# Side-chain changes in an antibody Fv against a bacterial helix-turn-helix protein

The site on this bacterial helix-turn-helix protein is largely helical and polar, mixing arginine, lysine and glutamine with acidic and hydrophobic residues. An antibody Fv binding there must compensate for the water stripped from these groups.

Target: MRENLRKARKAVGLTQQAMADKLGISLRYYQQIEAGDRTGDFTLWDTLEDITGIHQRILRDQENNRL

Starting Fv: VH: QVQLVESGPGLVQPSQSLSITCTVSGFSFTRYEDHWVRQSPGKGLEWLGVIDDGGVTWYNAAFISRLSITKDNSKSQVFFKMNSLQPNDTAVYYCDRRDDRDYPEQYWGQGTLVTVSA VL: DVLMTQSPLSLPVSLGDQASISCRSSQTLVDDDGNNYLEWYLQKPGQSPKLLIYKASNRAYGVPDRFSGSGSGTDFTLKISRVEAEDLGVYYCFQAFGSSFTFGGGTKLEIK

Here is the predicted structure of the unmutated complex.
């Protein structure tokens, strides 16, 4: 669902477990964030931006499967 | 030694609510999930829902309208509440804590039988 | 919901036999990191379920090496190389992928 987030995570060489650990959240909660089933809070997205170097607006986009 | 103990009412009247408390002792893990599972005659094991150490919950879609899982970390307790019980909700109810980190370790309560009178 | 189909429903064996139990899911259980969120449990009469295998192929602590799990995606197998009396009971597969978790219907391992 959030394909930009998935790609950004893989580009920095992190598994979903490793990303969840860096965020201080459970693996399953992170999986729901990446799938687009949950949004999370601003602190989560600020941290994701810091880790990936990608603007959080791009990371949050759920229509990354278009085109 | 980690121990989980379910404490519930035993007998519930139809249409009433069920409340079960899972009390955890001896636990030292920082990341975990507390699952609720029931086992009724003839149906085997049925997963009901989960709450993680951060308070995030997931529910079985068949139960989401009548199930609430909450917790009090200061008391090491997890609370299971299910509304509108019917006789087919008669089952043994288990709580089950999982370590979410390196290798899943699991600790199960002995279960508590809940009977919904016909 | 993800459907979990176990076969056989009952598996009669002699002690020392090899046993094989199948579990199939209606959706893939592998994430893009290659982890399969499939577990195997044994429940003996009057006891709580006990974890045997996690992530399809890893033995839980204290589980003998005669138990092995295999498979990926939608098809999974639990094998017992030499059945002992303590292995008798009901075996369940369980999927824990995403936000929908499901047990299989169970396989009773019993003496023929």
């Amino acid at each position: 669902m959030r394909e930009n987030l998935r790609k950004a995570r893989k580009a920095v060489g992190l598994t979903q477990q490793a990303m969840a650990d860096k965020l201080g959240i459970s693996l399953r909660y992170y999986q729901q964030i990446e799938a687009g089933d949950r949004t999370g809070d601003f602190t989560l997205w600020d941290t994701l931006e810091d880790i990936t170097g990608i603007h959080q607006r791009i990371l949050r986009d759920q229509e990354n499967n278009r085109l | 030694q980690v121990q989980l103990v379910e404490s519930g009412p035993g007998l519930v009247q139809p249409s009433q609510s069920l409340s079960i408390t899972c009390t955890v002792s001896g636990f030292s893990f920082t990341r975990y999930e507390d699952h609720w599972v029931r086992q009724s005659p003839g149906k085997g094991l049925e997963w009901l829902g989960v709450i993680d150490d951060g308070g995030v919950t997931w529910y079985n879609a068949a139960f989401i309208s009548r199930l609430s899982i909450t917790k009090d970390n200061s008391k090491s307790q997890v609370f299971f509440k299910m509304n509108s019980l019917q006789p087919n909700d008669t089952a043994v109810y288990y709580c089950d804590r999982r370590d979410d980190r390196d290798y899943p370790e699991q600790y199960w309560g002995q279960g508590t039988l809940v009977t919904v009178s016909a | 919901d993800v459907l979990m189909t176990q076969s056989p429903l009952s598996l009669p064996v002699s002690l020392g036999d090899q046993a094989s139990i199948s579990c199939r899911s209606s959706q893939t259980l592998v994430d893009d990191d290659g982890n399969n969120y499939l577990e195997w449990y044994l429940q003996k009469p009057g006891q709580s379920p006990k974890l045997l295998i996690y992530k399809a192929s890893n033995r839980a602590y204290g589980v003998p090496d005669r138990f092995s799990g295999s498979g990926s995606g939608t098809d999974f197998t639990l094998k017992i190389s030499r059945v002992e009396a303590e292995d008798l009971g009901v075996y369940y597969c369980f999927q824990a992928f995403g936000s929908s978790f499901t047990f299989g219907g169970g396989t009773k391992l019993e003496i023929k």

Residues are numbered sequentially along each chain, not by an antibody numbering scheme. All structures and shifts in binding were computed, and none was confirmed by measurement.

## 1. Light-chain F101→L

When F101→L was introduced into light-chain CDR3 of the starting design, predicted binding improved greatly. Both side chains packed against target R28, so the smaller, more flexible leucine may have let the interface settle differently. Heavy-chain W58 gained contact with target Y29 and R38, light-chain D31 replaced light-chain Y37 in hydrogen bonding to target Q31, and heavy-chain E33 stopped packing against target R28. The change was kept.

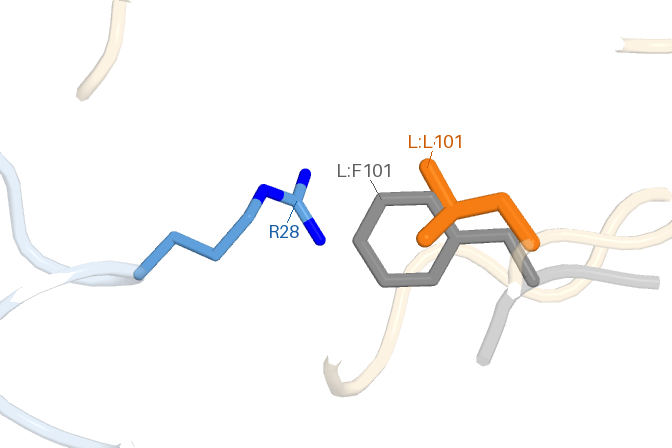
Light-chain F101→L beside target R28, with the old side chain gray, the new one orange and target residues blue. In every panel, a dashed line is a polar contact in that particular model; only those that persist from model to model count as bonds in the text.

## 2. Heavy-chain G54→N/W58→Y

The predicted effect of G54→N/W58→Y, both in CDR2, was beneficial relative to the best design so far. N54 hydrogen bonded to the backbone of target G24, where glycine had made no steady contact. Y58 preserved tryptophan's packing against target R28, Q32 and R38, but traded packing on Y29 and a hydrogen bond to Q32 for a bond to the Y29 backbone. Either new bond could have helped, and both changes were carried forward.

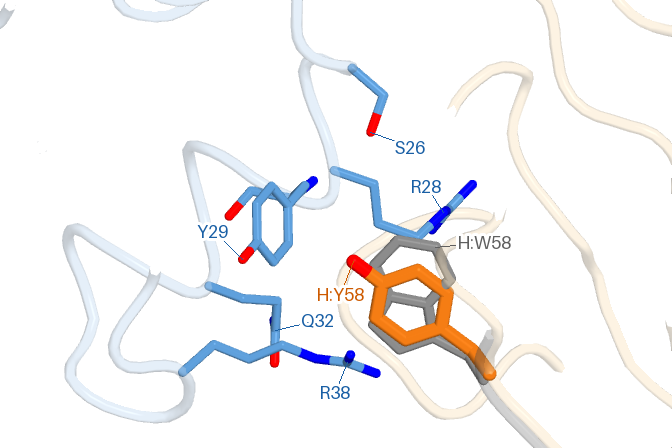
Heavy-chain W58→Y with target S26, R28, Y29, Q32 and R38.

## 3. Light-chain Y37→L

By the model's reckoning, the CDR1 variant Y37→L bound about as well as the best design so far. Tyrosine had rested against target L27, whereas leucine only grazed target Q31. New packing of light-chain D32 and D33 against target Q16 may have offset the loss. The change was not kept.

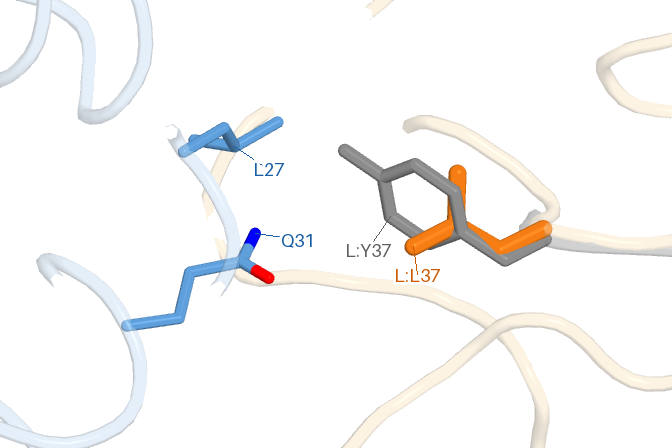
Light-chain Y37→L with target L27 and Q31.

## 4. Heavy-chain F29→L/D102→N

F29→L/D102→N was evaluated for its effect on binding, and the prediction was neutral. Position 29, in CDR1, had no steady target contact with either side chain. In CDR3, replacing acid with amide added only a glancing contact with target Q17. Neither change was retained.

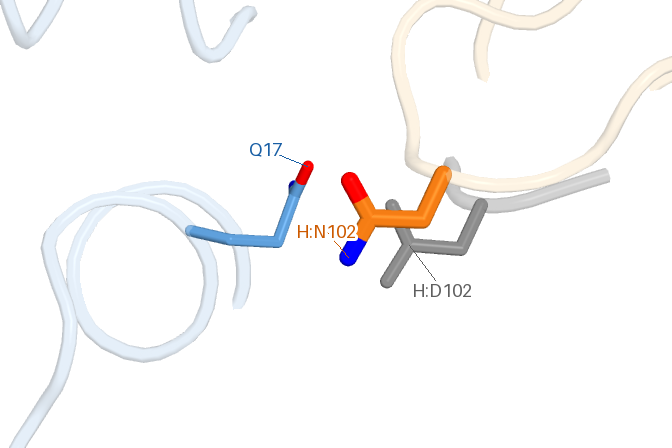
Heavy-chain D102→N near target Q17.

## 5. Heavy-chain D102→N

D102→N alone left predicted binding about where it was. Asparagine again just brushed target Q17, suggesting that the charge at this peripheral position mattered little. The change was set aside.

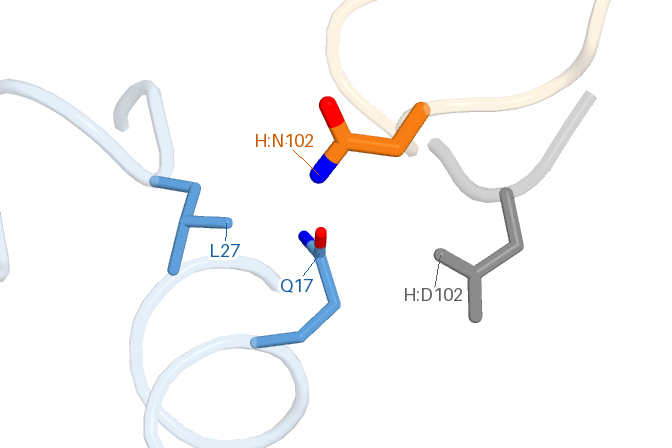
Heavy-chain D102→N with target Q17 and L27.

## 6. Heavy-chain Y58→W / light-chain V30→L

When Y58→W/V30→L was introduced into the best design so far, predicted binding declined. Tryptophan recovered its packing on target Y29 and its hydrogen bond to Q32, but the bond to the Y29 backbone disappeared, as did that between light-chain D31 and target Q31. Position 30, in CDR1, made no steady contact before or after. The pattern suggested a preference for tyrosine at 58, although an indirect effect of L30 remained possible. Both were discarded.

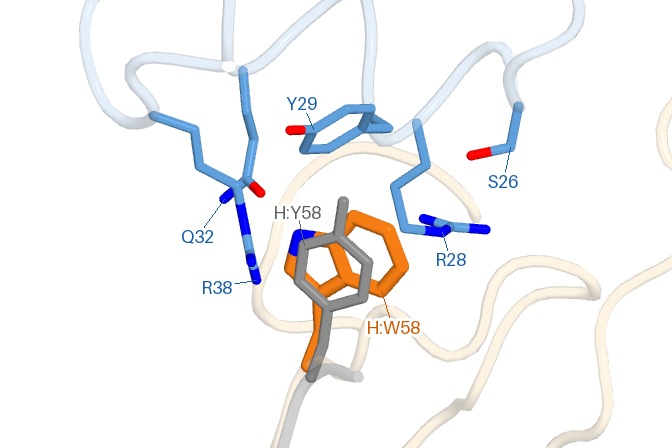
Heavy-chain Y58→W with target S26, R28, Y29, Q32 and R38.

## 7. Heavy-chain E105→I

For E105→I in CDR3, no appreciable effect on affinity was expected. Neither the acidic nor the hydrophobic side chain engaged the target, which probably explained the indifference. Glutamate was retained.

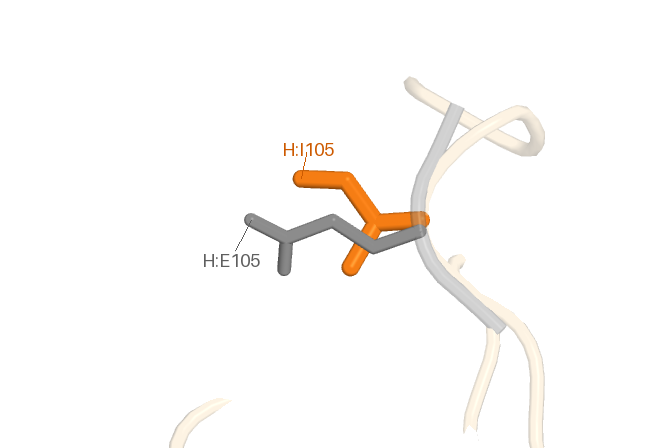
Heavy-chain E105→I, with no target residue close enough to be drawn.

## 8. Light-chain D32→Y

The model rated the CDR1 variant D32→Y a far weaker binder than the best design so far. Aspartate had formed salt bridges with target R6, R9 and K10, despite lying near the like charge of target E34. The variant could not be placed reliably on the target, plausibly because a bulky neutral ring could not balance this basic cluster. It was dropped.

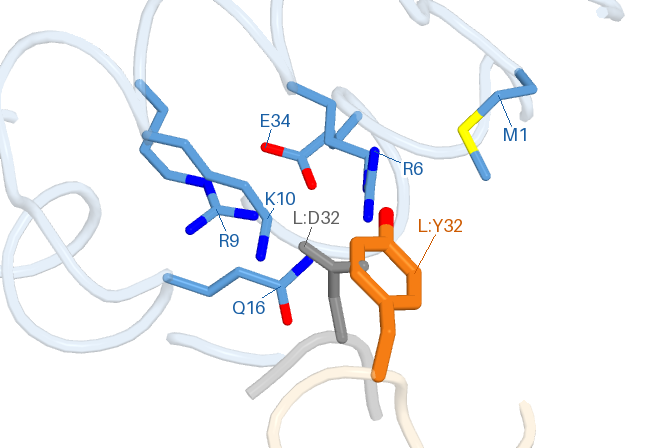
Light-chain D32→Y laid onto the earlier design's pose, with target M1, R6, R9, K10, Q16 and E34.

## 9. Heavy-chain D52→T/Y58→W

The computed verdict on D52→T/Y58→W was strongly unfavorable. D52, in CDR2, had packed against and hydrogen bonded to target S26, and the variant yielded no dependable complex. Because W58 had been accommodated in earlier complexes, suspicion fell on the shorter-reaching, uncharged threonine, but it was not tested alone. Neither change was kept.

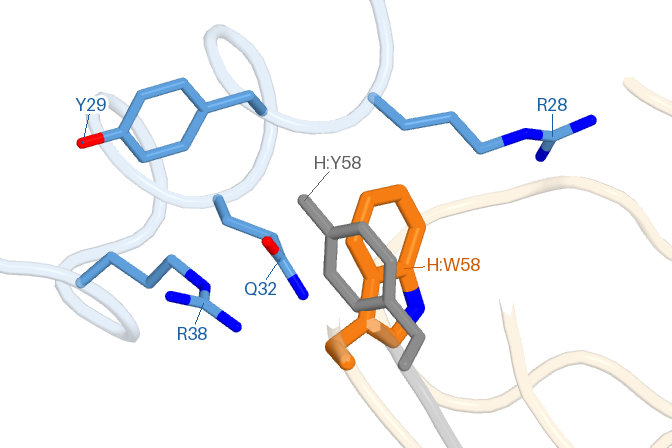
Heavy-chain Y58→W with target R28, Y29, Q32 and R38.

## 10. Light-chain D33→K

D33→K in CDR1 sharply weakened predicted binding. Aspartate had formed a salt bridge with target R9, packed against T15 and hydrogen bonded to the Q16 backbone. With lysine, the binding geometry became uncertain, consistent with losing a hydrogen-bond acceptor and placing positive charge beside arginine. Aspartate stayed.

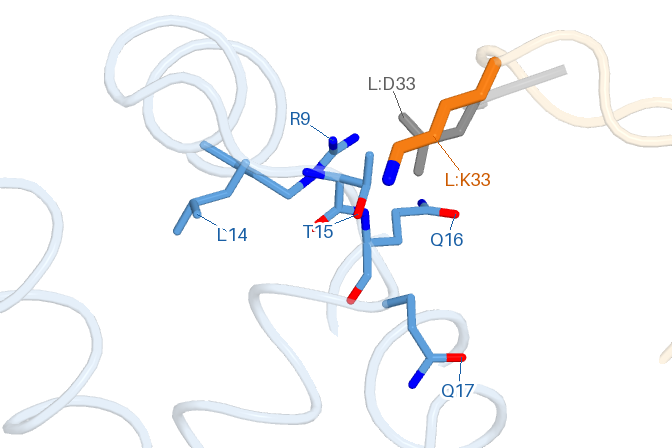
Light-chain D33→K laid onto the earlier design's pose, with target R9, L14, T15, Q16 and Q17.

## 11. Heavy-chain N54→S / light-chain G98→T

When N54→S/G98→T entered the best design so far, predicted binding fell steeply. N54 had bonded to the backbone of target G24, and the backbone of G98, in CDR3, to target R28. No well-defined complex emerged. Serine may have been too short, or branched threonine may have distorted a loop shape that glycine allowed. Both were discarded.

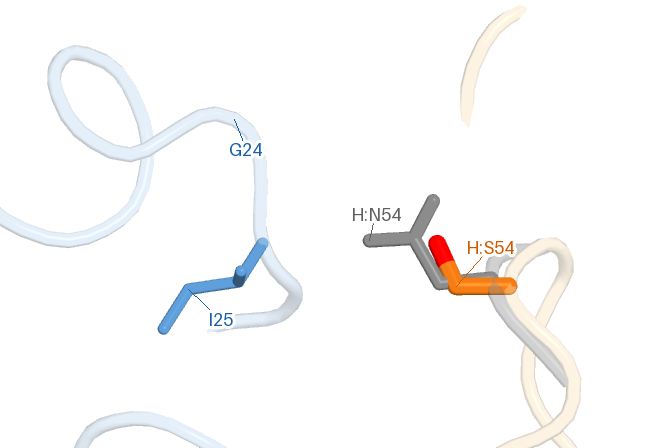
Heavy-chain N54→S with target G24 and I25.

## 12. Heavy-chain V56→E / light-chain D33→Y

The predicted effect of V56→E/D33→Y was severely detrimental. The pair put a charge where CDR2 valine had packed against target Y29 and removed the carboxylate facing target R9. The model found no convincing arrangement, and either change could have been responsible. Neither was carried forward.

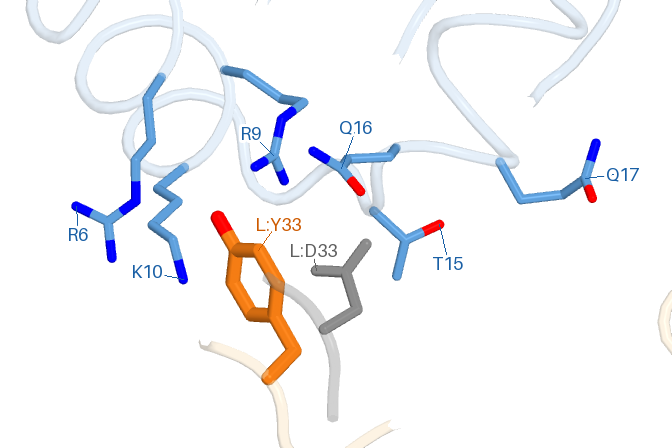
Light-chain D33→Y laid onto the earlier design's pose, with target R6, R9, K10, T15, Q16 and Q17.

## 13. Heavy-chain Y58→H

By the model's estimate, Y58→H bound far more weakly than the best design so far. Histidine packed against and hydrogen bonded to target Q32 but lost tyrosine's contacts with R28, Y29 and R38. Light-chain D31 also lost its bond to target Q31. The smaller ring apparently could not span this surface, and tyrosine was retained.

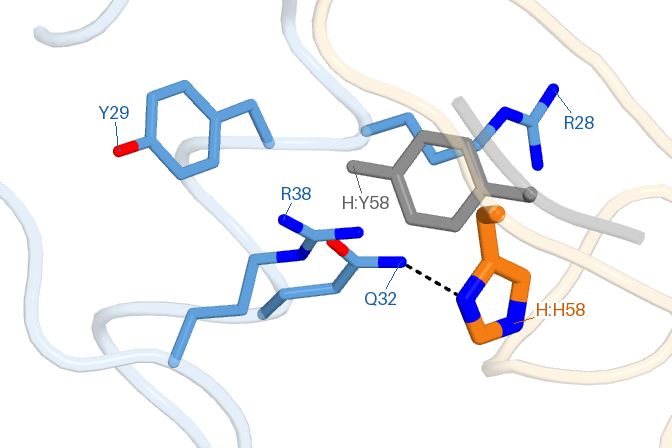
Heavy-chain Y58→H with target R28, Y29, Q32 and R38.

## 14. Heavy-chain V56→P / light-chain D32→Q

V56→P/D32→Q was assessed, and the prediction was strongly unfavorable. Glutamine touched target R6 and Q16 and made a backbone hydrogen bond to K10, but the salt bridges were gone. Proline still packed against target Y29, although nearby heavy-chain Y58 lost its bond to that residue's backbone. Lost charge pairing would agree with design 8, but proline may also have contributed. Both were dropped.

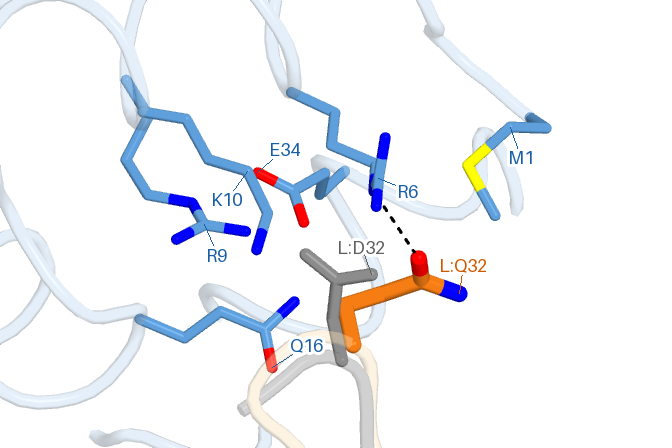
Light-chain D32→Q with target M1, R6, R9, K10, Q16 and E34.

## 15. Heavy-chain P104→A / light-chain Y37→L

P104→A/Y37→L strengthened predicted binding. Neither new side chain touched the target steadily, and tyrosine's contact with target L27 was lost. However, heavy-chain R101 gained contact with target D21, heavy-chain R31 with I25, and light-chain D32 with Q16. Since Y37→L alone had been neutral, removing proline may have freed heavy-chain CDR3 to adjust, independently or together with the leucine. Both were kept.

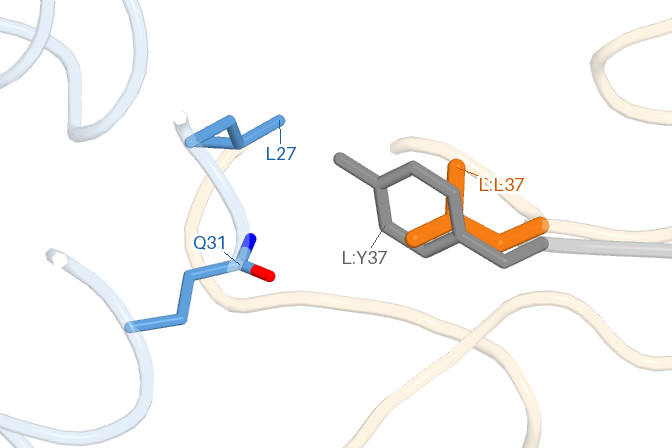
Light-chain Y37→L with target L27 and Q31.

## What the predictions favor at this site

Design 15 was the best overall and was predicted to bind far better than the starting Fv, with a confidently modelled interface. It carried heavy-chain G54→N/W58→Y/P104→A and light-chain Y37→L/F101→L.

Final Fv: VH: QVQLVESGPGLVQPSQSLSITCTVSGFSFTRYEDHWVRQSPGKGLEWLGVIDDNGVTYYNAAFISRLSITKDNSKSQVFFKMNSLQPNDTAVYYCDRRDDRDYAEQYWGQGTLVTVSA VL: DVLMTQSPLSLPVSLGDQASISCRSSQTLVDDDGNNLLEWYLQKPGQSPKLLIYKASNRAYGVPDRFSGSGSGTDFTLKISRVEAEDLGVYYCFQAFGSSLTFGGGTKLEIK

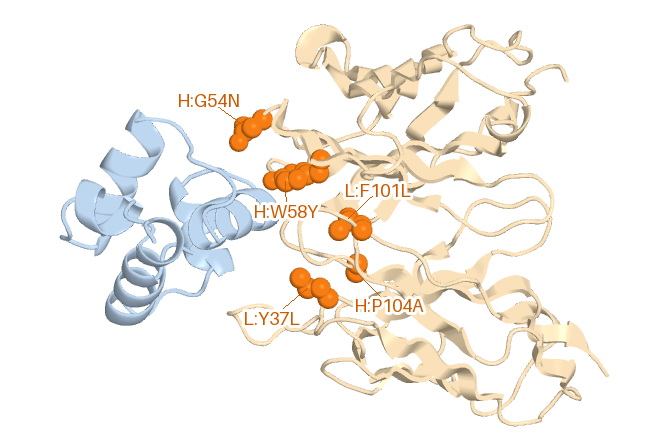
The whole final complex, with the target pale blue, the binder pale orange and side chains that differ from the start as orange spheres.

The predictions favored aspartate at light-chain 32, facing target R6, R9 and K10, and at light-chain 33, which in the final complex bonded to the backbone of target Q16 and Q17 instead of pairing with R9. Target R28 was best served by leucine at light-chain 101, alongside a salt bridge from heavy-chain E33 and backbone hydrogen bonds from light-chain A96 and G98. At heavy-chain 58, tyrosine appeared to offer the best combination of broad packing and backbone hydrogen bonding.

Supporting contacts, none tested in isolation, came from heavy-chain D52 and N54 at target S26 and G24, heavy-chain V56 at target Y29, and heavy-chain R101 in a salt bridge with target D21. Heavy-chain 102 and 105 tolerated the changes tried. The predictions argued most clearly against replacing the light-chain aspartates at 32 and 33 with neutral or basic side chains, and against shrinking heavy-chain Y58 to histidine.